Variants of a Nanobody Against a Molybdopterin Synthase Subunit

The target is the sulfur carrier subunit of molybdopterin synthase from Mucor.

Target sequence: MVDYIKVLYFAGVKDVTCKESEDVEIPADNWTLSDLTTLLITKYGDKLKELLSMSMYAIDMDYVEKDKESTTILKPNAEVAIIPPVSGG

Starting nanobody, numbered sequentially along the chain: EVQLVESGGGLVQPGGSLRLSCAASGRTISDYYIGWFRQAPGQEREFVALILPGGGTTDYSDSAKGRFTISRDNAKNTVYLQMNSLKPEDTGVYFCAAYSSGDPYKSYWGQGTQVTVSS

Here is the predicted structure of the unmutated complex.
């Protein structure tokens, strides 16, 4: 059985991925937000890398601090939103 | 520091096959995400395939799915891209890149290998 999360893309992130959301397979190991970041950058390249560096993750509506990304484990069926920075409105 | 060298490119007829290699030095890459990308003249670099460390999970672009297979040989510190049923639109320079979840924003790139599919 393969476990998944749903990644939600907004604003400029959606423009780079050309998707509103994506189901992402979780390996059997304890996969973190840093692992998700690495996968997304590997898949979508430098444009997404720049946006992610300025964005925050929210898991099930709760923001995750960037210094906690390497220790935040992704659970099956989590909804992970990528929230780009709000610049002037 | 990781250094990557791609090889195995060349000229091939449509329908043919090539196997690209991404040989790493400086550090072992068994714990790295490895991606293959390609860039045709006048176009942006596009994703082709990736392989995760651990369980060997892979992903492919729509154009590669079913025709290309990414694999790794950790004993040789090398990642491969087997390309079958090649088409002229597969022509381009193929790059491999390495990423670590310990520092996701730092990437290491090879110099690329040319693949030309033409009759």
């Amino acid at each position: 059985m393969v476990d998944y999360i749903k990644v939600l893309y907004f604003a400029g992130v959606k423009d780079v991925t050309c998707k509103e959301s994506e189901d992402v397979e979780i390996p059997a190991d304890n996969w973190t937000l840093s692992d998700l970041t690495t996968l997304l950058i590997t898949k979508y390249g430098d444009k997404l890398k720049e946006l992610l560096s300025m964005s925050m993750y929210a898991i099930d509506m709760d923001y995750v601090e960037k210094d906690k990304e390497s220790t935040t484990i992704l659970k099956p069926n989590a909804e992970v939103a990528i929230i780009p920075p709000v610049s002037g409105g | 520091e990781v250094q990557l060298v791609e090889s195995g490119g060349g000229l091939v007829q449509p329908g043919g096959s090539l196997r690209l290699s991404c040989a790493a030095s400086g550090r072992t890459i068994s714990d790295y995400y490895i991606g293959w990308f390609r860039q045709a003249p006048g176009q942006e670099r596009e994703f082709v395939a990736l392989i995760l460390p651990g369980g060997g999970t892979t992903d492919y672009s729509d154009s590669a799915k079913g025709r290309f297979t990414i694999s790794r040989d950790n004993a040789k510190n090398t990642v491969y891209l087997q390309m079958n049923s090649l088409k002229p639109e597969d022509t381009g320079v193929y790059f491999c890149a390495a990423y670590s979840s310990g520092d996701p924003y730092k990437s290491y790139w090879g110099q690329g290998t040319q693949v030309t599919v033409s009759s």

Every structure and every binding outcome below is computed from modelled complexes, not measured, and should be read as a prediction.

1. The first variant joins two mutations, L52Y + S107G. In the starting design, L52 in CDR2 packs against target residues P27, W31 and L39, while S107 in CDR3 only grazes target K49. The predicted binding outcome for L52Y + S107G, with the starting design as the point of comparison, is a large gain, and both mutations enter the baseline. Y52 keeps all three of the leucine's contacts and adds a side-chain hydrogen bond to the backbone of target E25; G107 has no steady contact. A likely reason is that tyrosine offers both an aromatic face and a polar hydroxyl, though this variant alone cannot divide the credit.

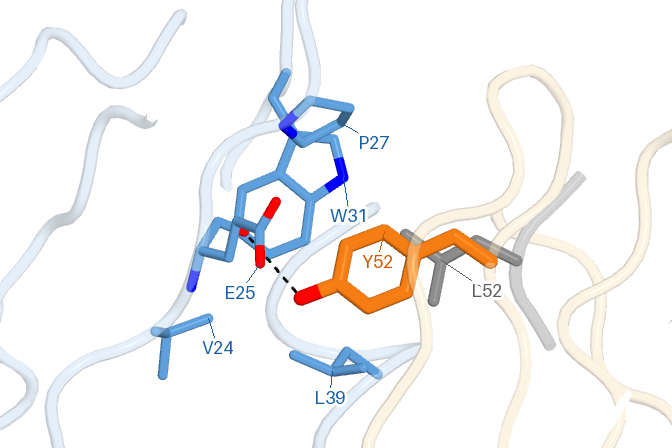
L52Y in close-up, with the old side chain gray, the new one orange, and target residues V24, E25, P27, W31 and L39 blue. Each close-up shows one of several predicted models, with close polar atoms joined by dashes; the text goes by what most predictions agree on, which may be fewer bonds.

2. Y105V changes a CDR3 tyrosine that packs on target T37, I41, K49, L52 and S53. Its side chain also hydrogen-bonds to the backbone of S53, and its own backbone bonds to K49. Y105V is predicted to leave binding to the target essentially unchanged, so the baseline stays. V105 retains the backbone hydrogen bond and packing at K49 but loses the other contacts. So large a loss of contact with so little predicted effect is not explained by the contacts.

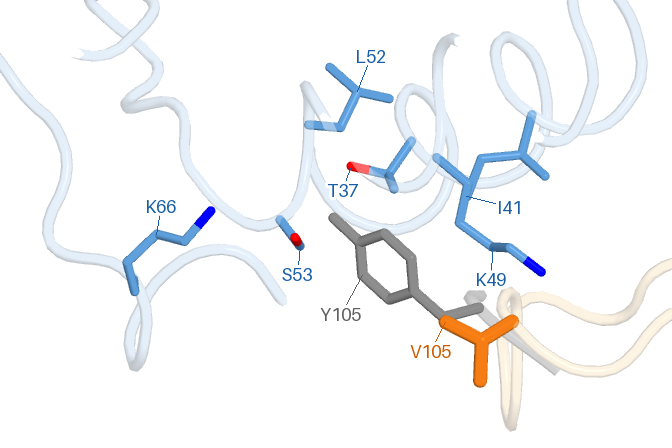
Y105V, shown with target residues T37, I41, K49, L52, S53 and K66.

3. P104Y acts one position earlier in CDR3, where the proline packs on target T37 and T38. If P104Y is applied to the binder, binding is predicted to go down, and the baseline is kept. Y104 actually touches more of the target, reaching S34 and I41 as well as the two threonines. Meanwhile, binder L50 loses its packing on T42, and Y105 loses T37 and I41. The larger side chain may gain its own contacts at its neighbours' expense.

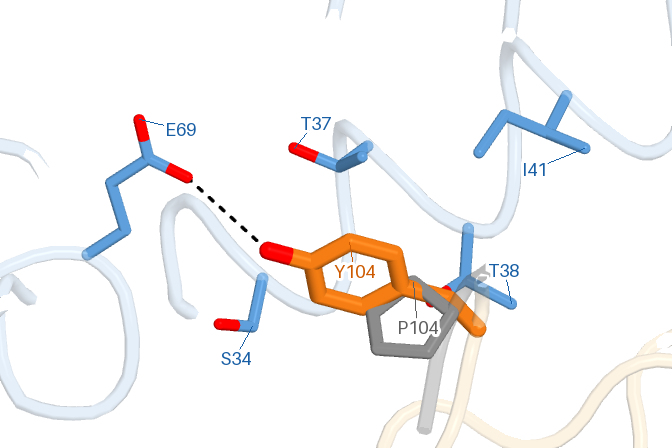
P104Y, shown with target residues S34, T37, T38, I41 and E69.

4. G54R places a long, positively charged side chain in CDR2, where the glycine has no steady contact with the target. The G54R variant is predicted to bind the target more tightly than the baseline, and R54 is carried forward. The model shows no steady contact for R54 either, so the contacts do not account for the gain. Attraction between the arginine and acidic target residues nearby is possible, but remains an inference.

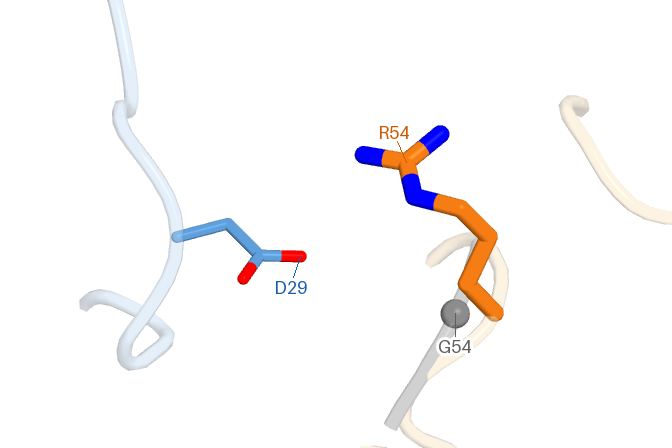
G54R, shown with target residue D29.

5. S101N enlarges a polar CDR3 residue that hydrogen-bonds to target D35 and packs against it. When S101N is introduced, the complex with the target is predicted to be no different, to within a small margin, and S101 stays in the baseline. N101 makes the same contacts with D35. Elsewhere, R54 gains a salt bridge with target D29, while Y105 loses its hydrogen bonds to the backbones of L52 and S53. Both side chains are polar and uncharged, which probably explains why either one suits D35.

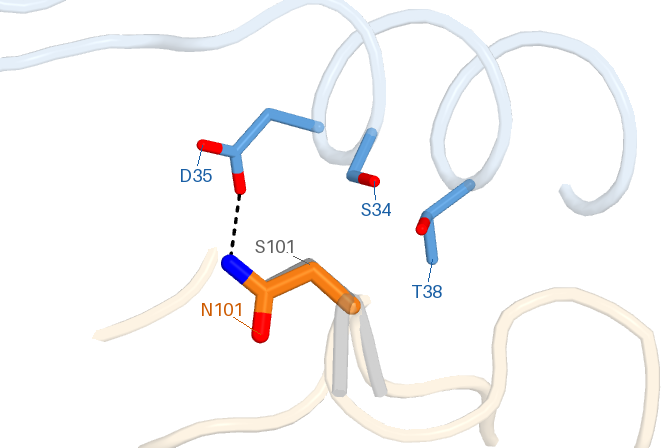
S101N, shown with target residues S34, D35 and T38.

6. Y105L returns to the CDR3 tyrosine that packs on target T37, I41, K49, L52 and S53, with side-chain hydrogen bonds to the backbones of L52 and S53 and a backbone bond to K49. Binding of the target after Y105L is predicted to deteriorate, and the baseline is unchanged. L105 keeps only the K49 contacts, and P104 loses its packing on T37. Losing the ring and its hydroxyl fits this result, but V105 kept the same direct contacts without a clear penalty, so the difference between valine and leucine is unexplained.

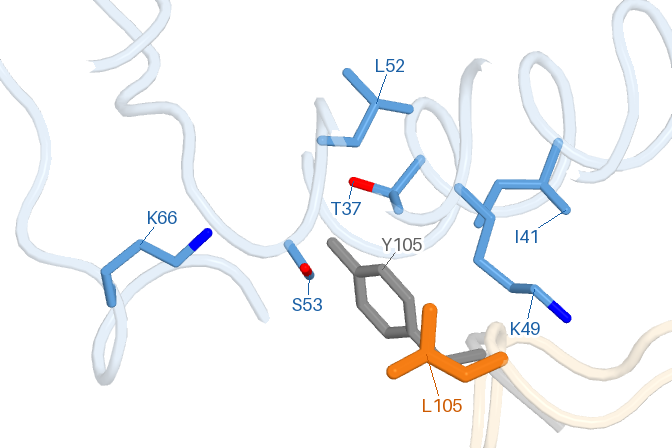
Y105L, shown with target residues T37, I41, K49, L52, S53 and K66.

7. G35D puts a negative charge at a CDR1 glycine that lies close to target T42 with only slight contact. The predicted binding outcome for G35D, with the baseline as the point of comparison, is a loss, and G35 is retained. D35 of the binder now packs on T42, so the variant has more contact, not less. The likely problem is a charged group set against a neutral threonine with no opposite charge recorded as its partner.

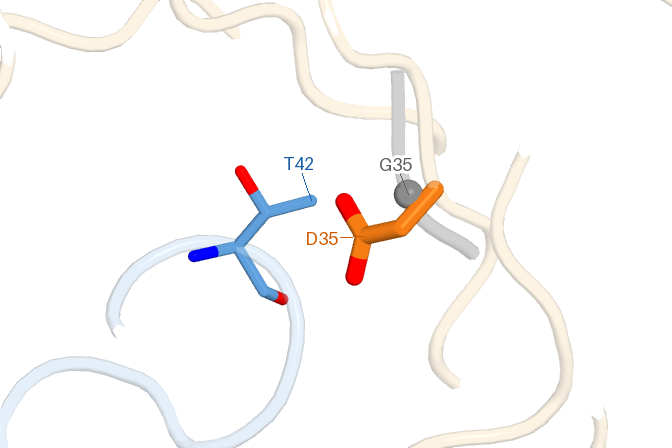
G35D, shown with target residue T42.

8. Y33N replaces a CDR1 tyrosine that hydrogen-bonds to target W31 and D35 and packs on T38, L39 and T42. Y33N is predicted to weaken binding to the target severely, and Y33 remains in the baseline. The model does not settle on a trustworthy placement for this variant, so its new contacts cannot be read. Asparagine is polar but much smaller and lacks an aromatic ring, so it probably cannot replace both roles of the tyrosine.

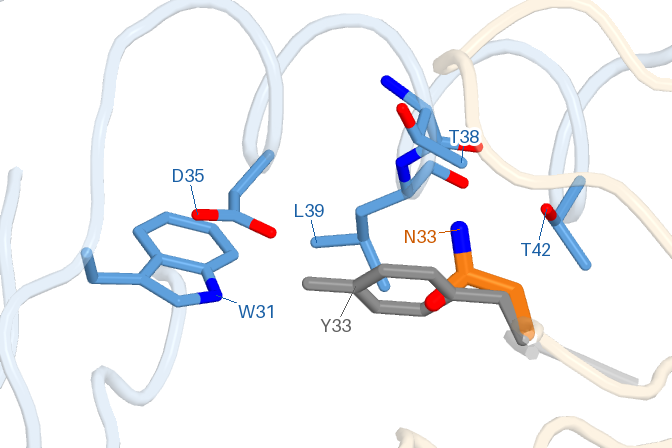
Y33N, laid onto the earlier design's pose, with target residues W31, D35, T38, L39 and T42.

9. Y52M tests the CDR2 tyrosine, which packs on target P27, W31 and L39 and hydrogen-bonds to the backbone of E25. If Y52M is applied to the binder, binding is predicted to go down, so Y52 stays. M52 still packs on all three residues, and binder Y33 gains packing on target D35, but the hydrogen bond to E25 is gone. Methionine is flexible and nonpolar, so it can cover the surface without replacing the hydroxyl's interaction.

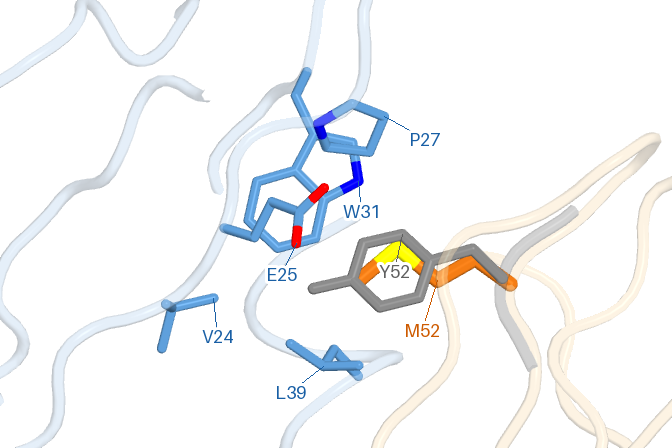
Y52M, shown with target residues V24, E25, P27, W31 and L39.

10. Y52L restores the original leucine at the same CDR2 position while leaving G107 and R54 in place. The tyrosine being replaced has the contacts just described: P27, W31, L39 and the backbone of E25. The Y52L variant is predicted to bind the target far less tightly than the baseline, which is kept. L52 retains the packing but not the hydrogen bond, and L50 loses contact with L39. This isolates a large predicted benefit for tyrosine over leucine here, probably from its polar hydroxyl and aromatic ring together.

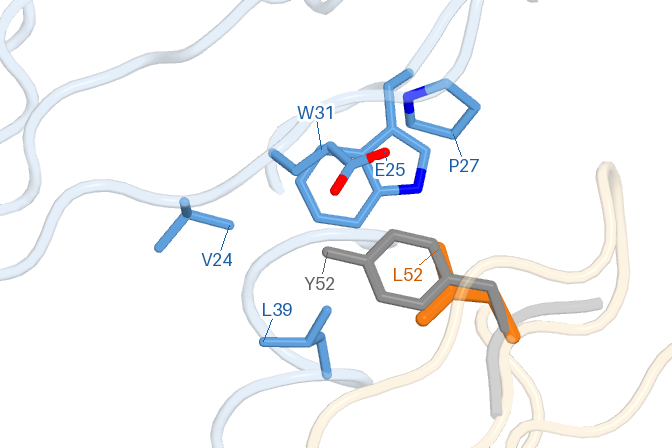
Y52L, shown with target residues V24, E25, P27, W31 and L39.

11. Y52G removes that side chain altogether, and with it the source of the packing on P27, W31 and L39 and the bond to the E25 backbone. When Y52G is introduced, the complex with the target is predicted to be much weaker, and the baseline stands. G52 has no steady target contact. T57 also loses its packing on E25, and Y105 its hydrogen bond to the backbone of S53. The simplest inference is that glycine has no side chain with which to fill this site.

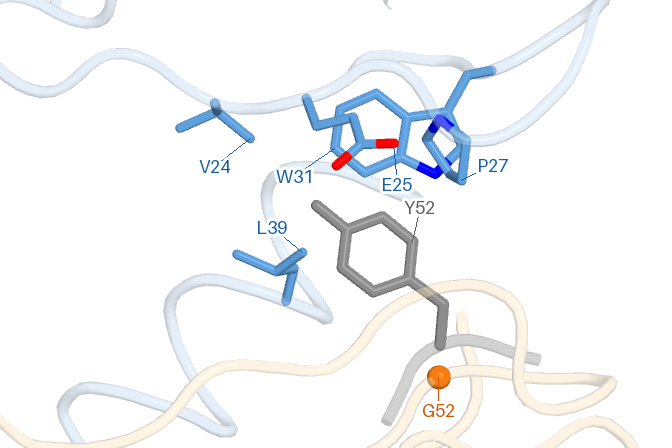
Y52G, shown with target residues V24, E25, P27, W31 and L39.

12. Y99M + Y105T changes two CDR3 tyrosines. Y99 packs on target I41 and T42; Y105 makes the broad set of contacts around K49, L52 and S53 described earlier. Binding of the target after Y99M + Y105T is predicted to deteriorate sharply, and neither mutation is kept. M99 preserves the packing on I41 and T42, whereas T105 makes only slight contact with K49. Y33 also loses its hydrogen bond to D35. The smaller threonine may leave much of the surface uncovered, but the pair does not show how the loss is shared.

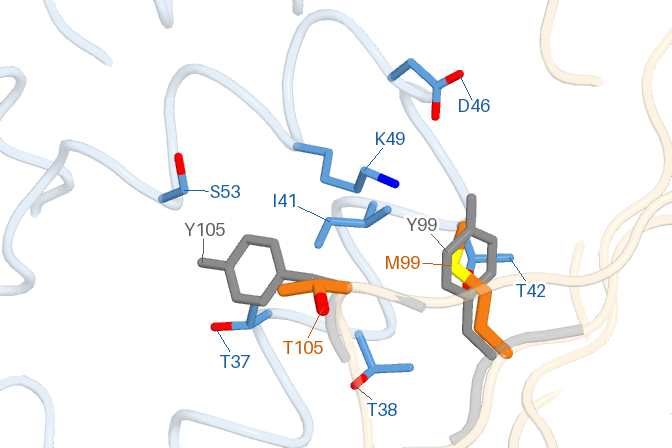
Y99M and Y105T, shown with target residues T37, T38, I41, T42, D46, K49 and S53.

13. Y33P revisits the CDR1 tyrosine that hydrogen-bonds to target W31 and D35 and packs on T38, L39 and T42. The predicted binding outcome for Y33P, with the baseline as the point of comparison, is a large loss, and Y33 is retained. Again the model gives no dependable placement from which to read contacts. Proline has neither an aromatic ring nor a side-chain hydroxyl, so losing the tyrosine's combined chemistry is a reasonable, though unproven, explanation.

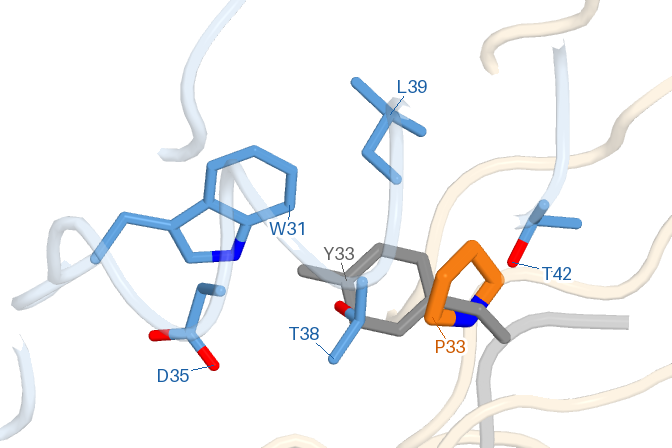
Y33P, shown with target residues W31, D35, T38, L39 and T42.

14. S100A removes a hydroxyl from a CDR3 serine that makes only glancing contact with target T38. S100A is predicted to weaken binding to the target greatly, and the baseline is unchanged. A100 makes the same slight contact. Elsewhere, R54 gains a salt bridge with D29, but Y33 loses its hydrogen bond to D35, and Y105 loses both its packing on L52 and its hydrogen bond to that residue's backbone. These distant losses fit the direction of the result, though the local contact does not explain its size.

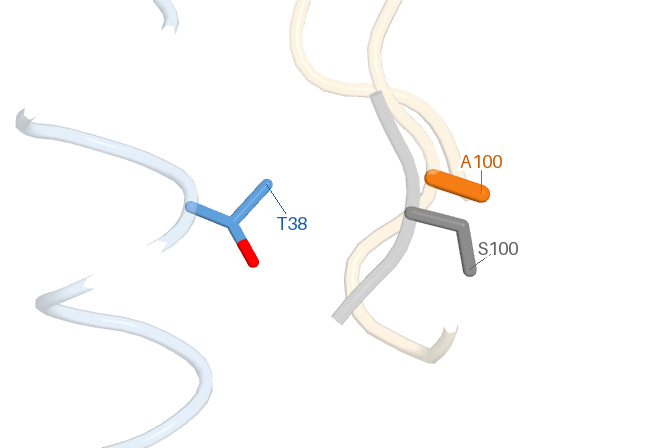
S100A, shown with target residue T38.

15. Y52H + R54Y changes two CDR2 positions. Y52 packs on target P27, W31 and L39 and bonds to the E25 backbone, while R54 has no steady contact in the baseline model. If Y52H + R54Y is applied to the binder, binding is predicted to go down by a wide margin, so both original residues stay. H52 keeps the packing but loses the hydrogen bond to E25, and Y54 makes no steady contact. Losing that bond and the arginine's positive charge may both matter, but their effects cannot be separated here.

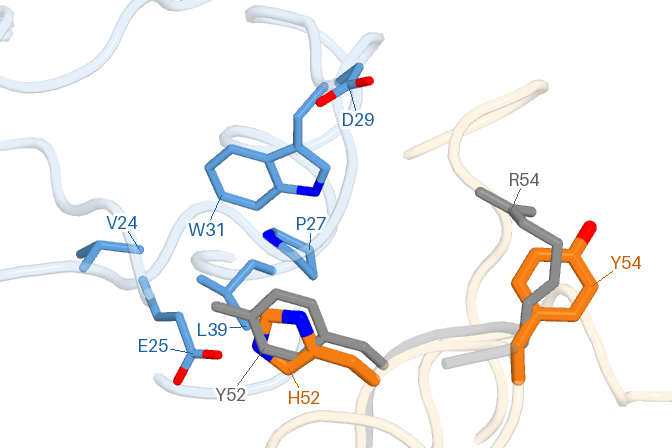
Y52H and R54Y, shown with target residues V24, E25, P27, D29, W31 and L39.

16. Y99N exchanges a CDR3 tyrosine that packs on target I41 and T42 for a smaller, polar residue. The Y99N variant is predicted to bind the target more tightly than the baseline, and N99 is carried forward. N99 gives up the packing and hydrogen-bonds to T42 instead, while R54 gains a salt bridge with D29. Asparagine's polar side chain probably suits the threonine hydroxyl. The salt bridge alone is a weak explanation, since it also appeared with S101N and S100A without a gain.

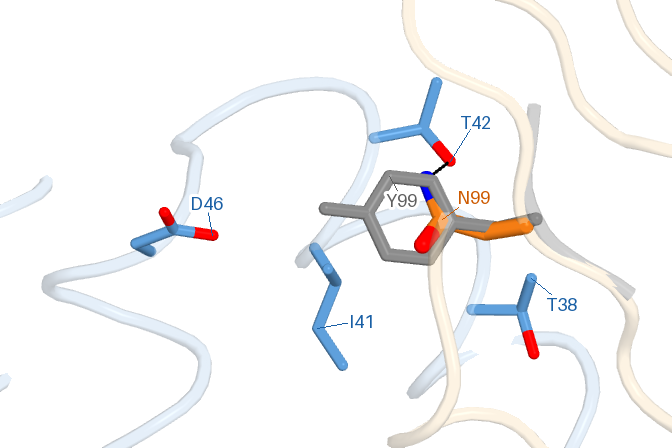
Y99N, shown with target residues T38, I41, T42 and D46.

17. Y105G + G107Q alters two CDR3 positions. Y105 packs on target T37, I41, K49, L52 and S53, with a side-chain hydrogen bond to the L52 backbone and a backbone bond to K49; G107 only grazes K49. When Y105G + G107Q is introduced, the complex with the target is predicted to be far weaker, and the baseline is kept. G105 retains just the backbone bond to K49, and Q107 makes slight contact with I41 and T42. F37 also loses packing on T42 and G45. Losing the tyrosine side chain is a plausible cause, but the added glutamine prevents a firm assignment.

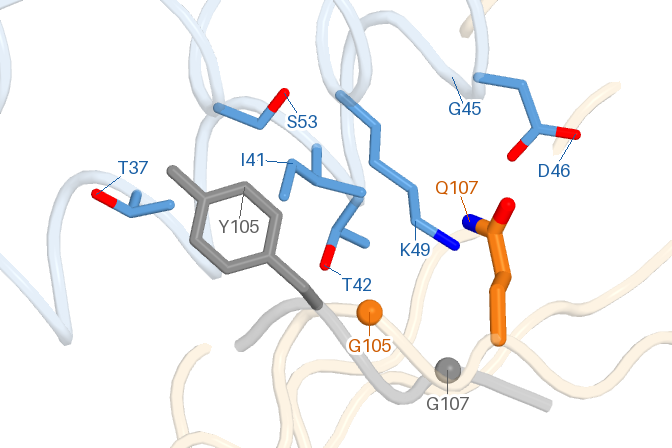
Y105G and G107Q, shown with target residues T37, I41, T42, G45, D46, K49 and S53.

The overall best is the Y99N variant, which carries L52Y, G54R, Y99N and S107G relative to the start. It is predicted to bind far better than the starting design, and its modelled interface is a confident one.

Final nanobody: EVQLVESGGGLVQPGGSLRLSCAASGRTISDYYIGWFRQAPGQEREFVALIYPRGGTTDYSDSAKGRFTISRDNAKNTVYLQMNSLKPEDTGVYFCAANSSGDPYKGYWGQGTQVTVSS

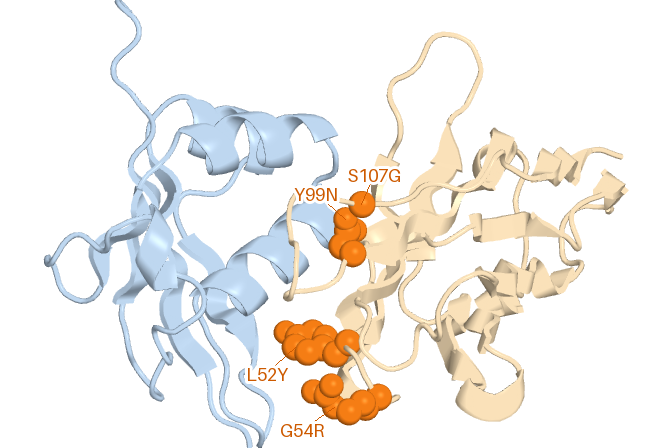
The whole final complex, with the target pale blue, the binder pale orange, and the side chains that differ from the start as orange spheres.

What this target wants from a binder, as far as the predictions go, is a set of well-placed aromatic and polar side chains. Binder position 52 favors tyrosine, which covers P27, W31 and L39 and reaches the E25 backbone; methionine, leucine and glycine all fare worse. Position 33 also favors tyrosine, facing W31 and D35, and neither asparagine nor proline replaces it.

At position 99, a small polar residue that can bond to T42 is favored over tyrosine. Position 101 accepts serine or asparagine beside D35. Arginine is favored over glycine at position 54, where it can pair with D29, although that contact is not seen in every model. Tyrosine remains a sound choice at position 105, but valine is tolerated, leucine is worse, and the losses with threonine and glycine came alongside other mutations.

The predictions also favor keeping glycine at 35, serine at 100 and proline at 104. A negative charge near T42, or bulk that disturbs neighbouring contacts, is best avoided. The separate value of glycine at 107 remains unresolved. More contact is not a reliable goal in itself: P104Y and G35D both add local contacts, yet both are predicted to weaken binding.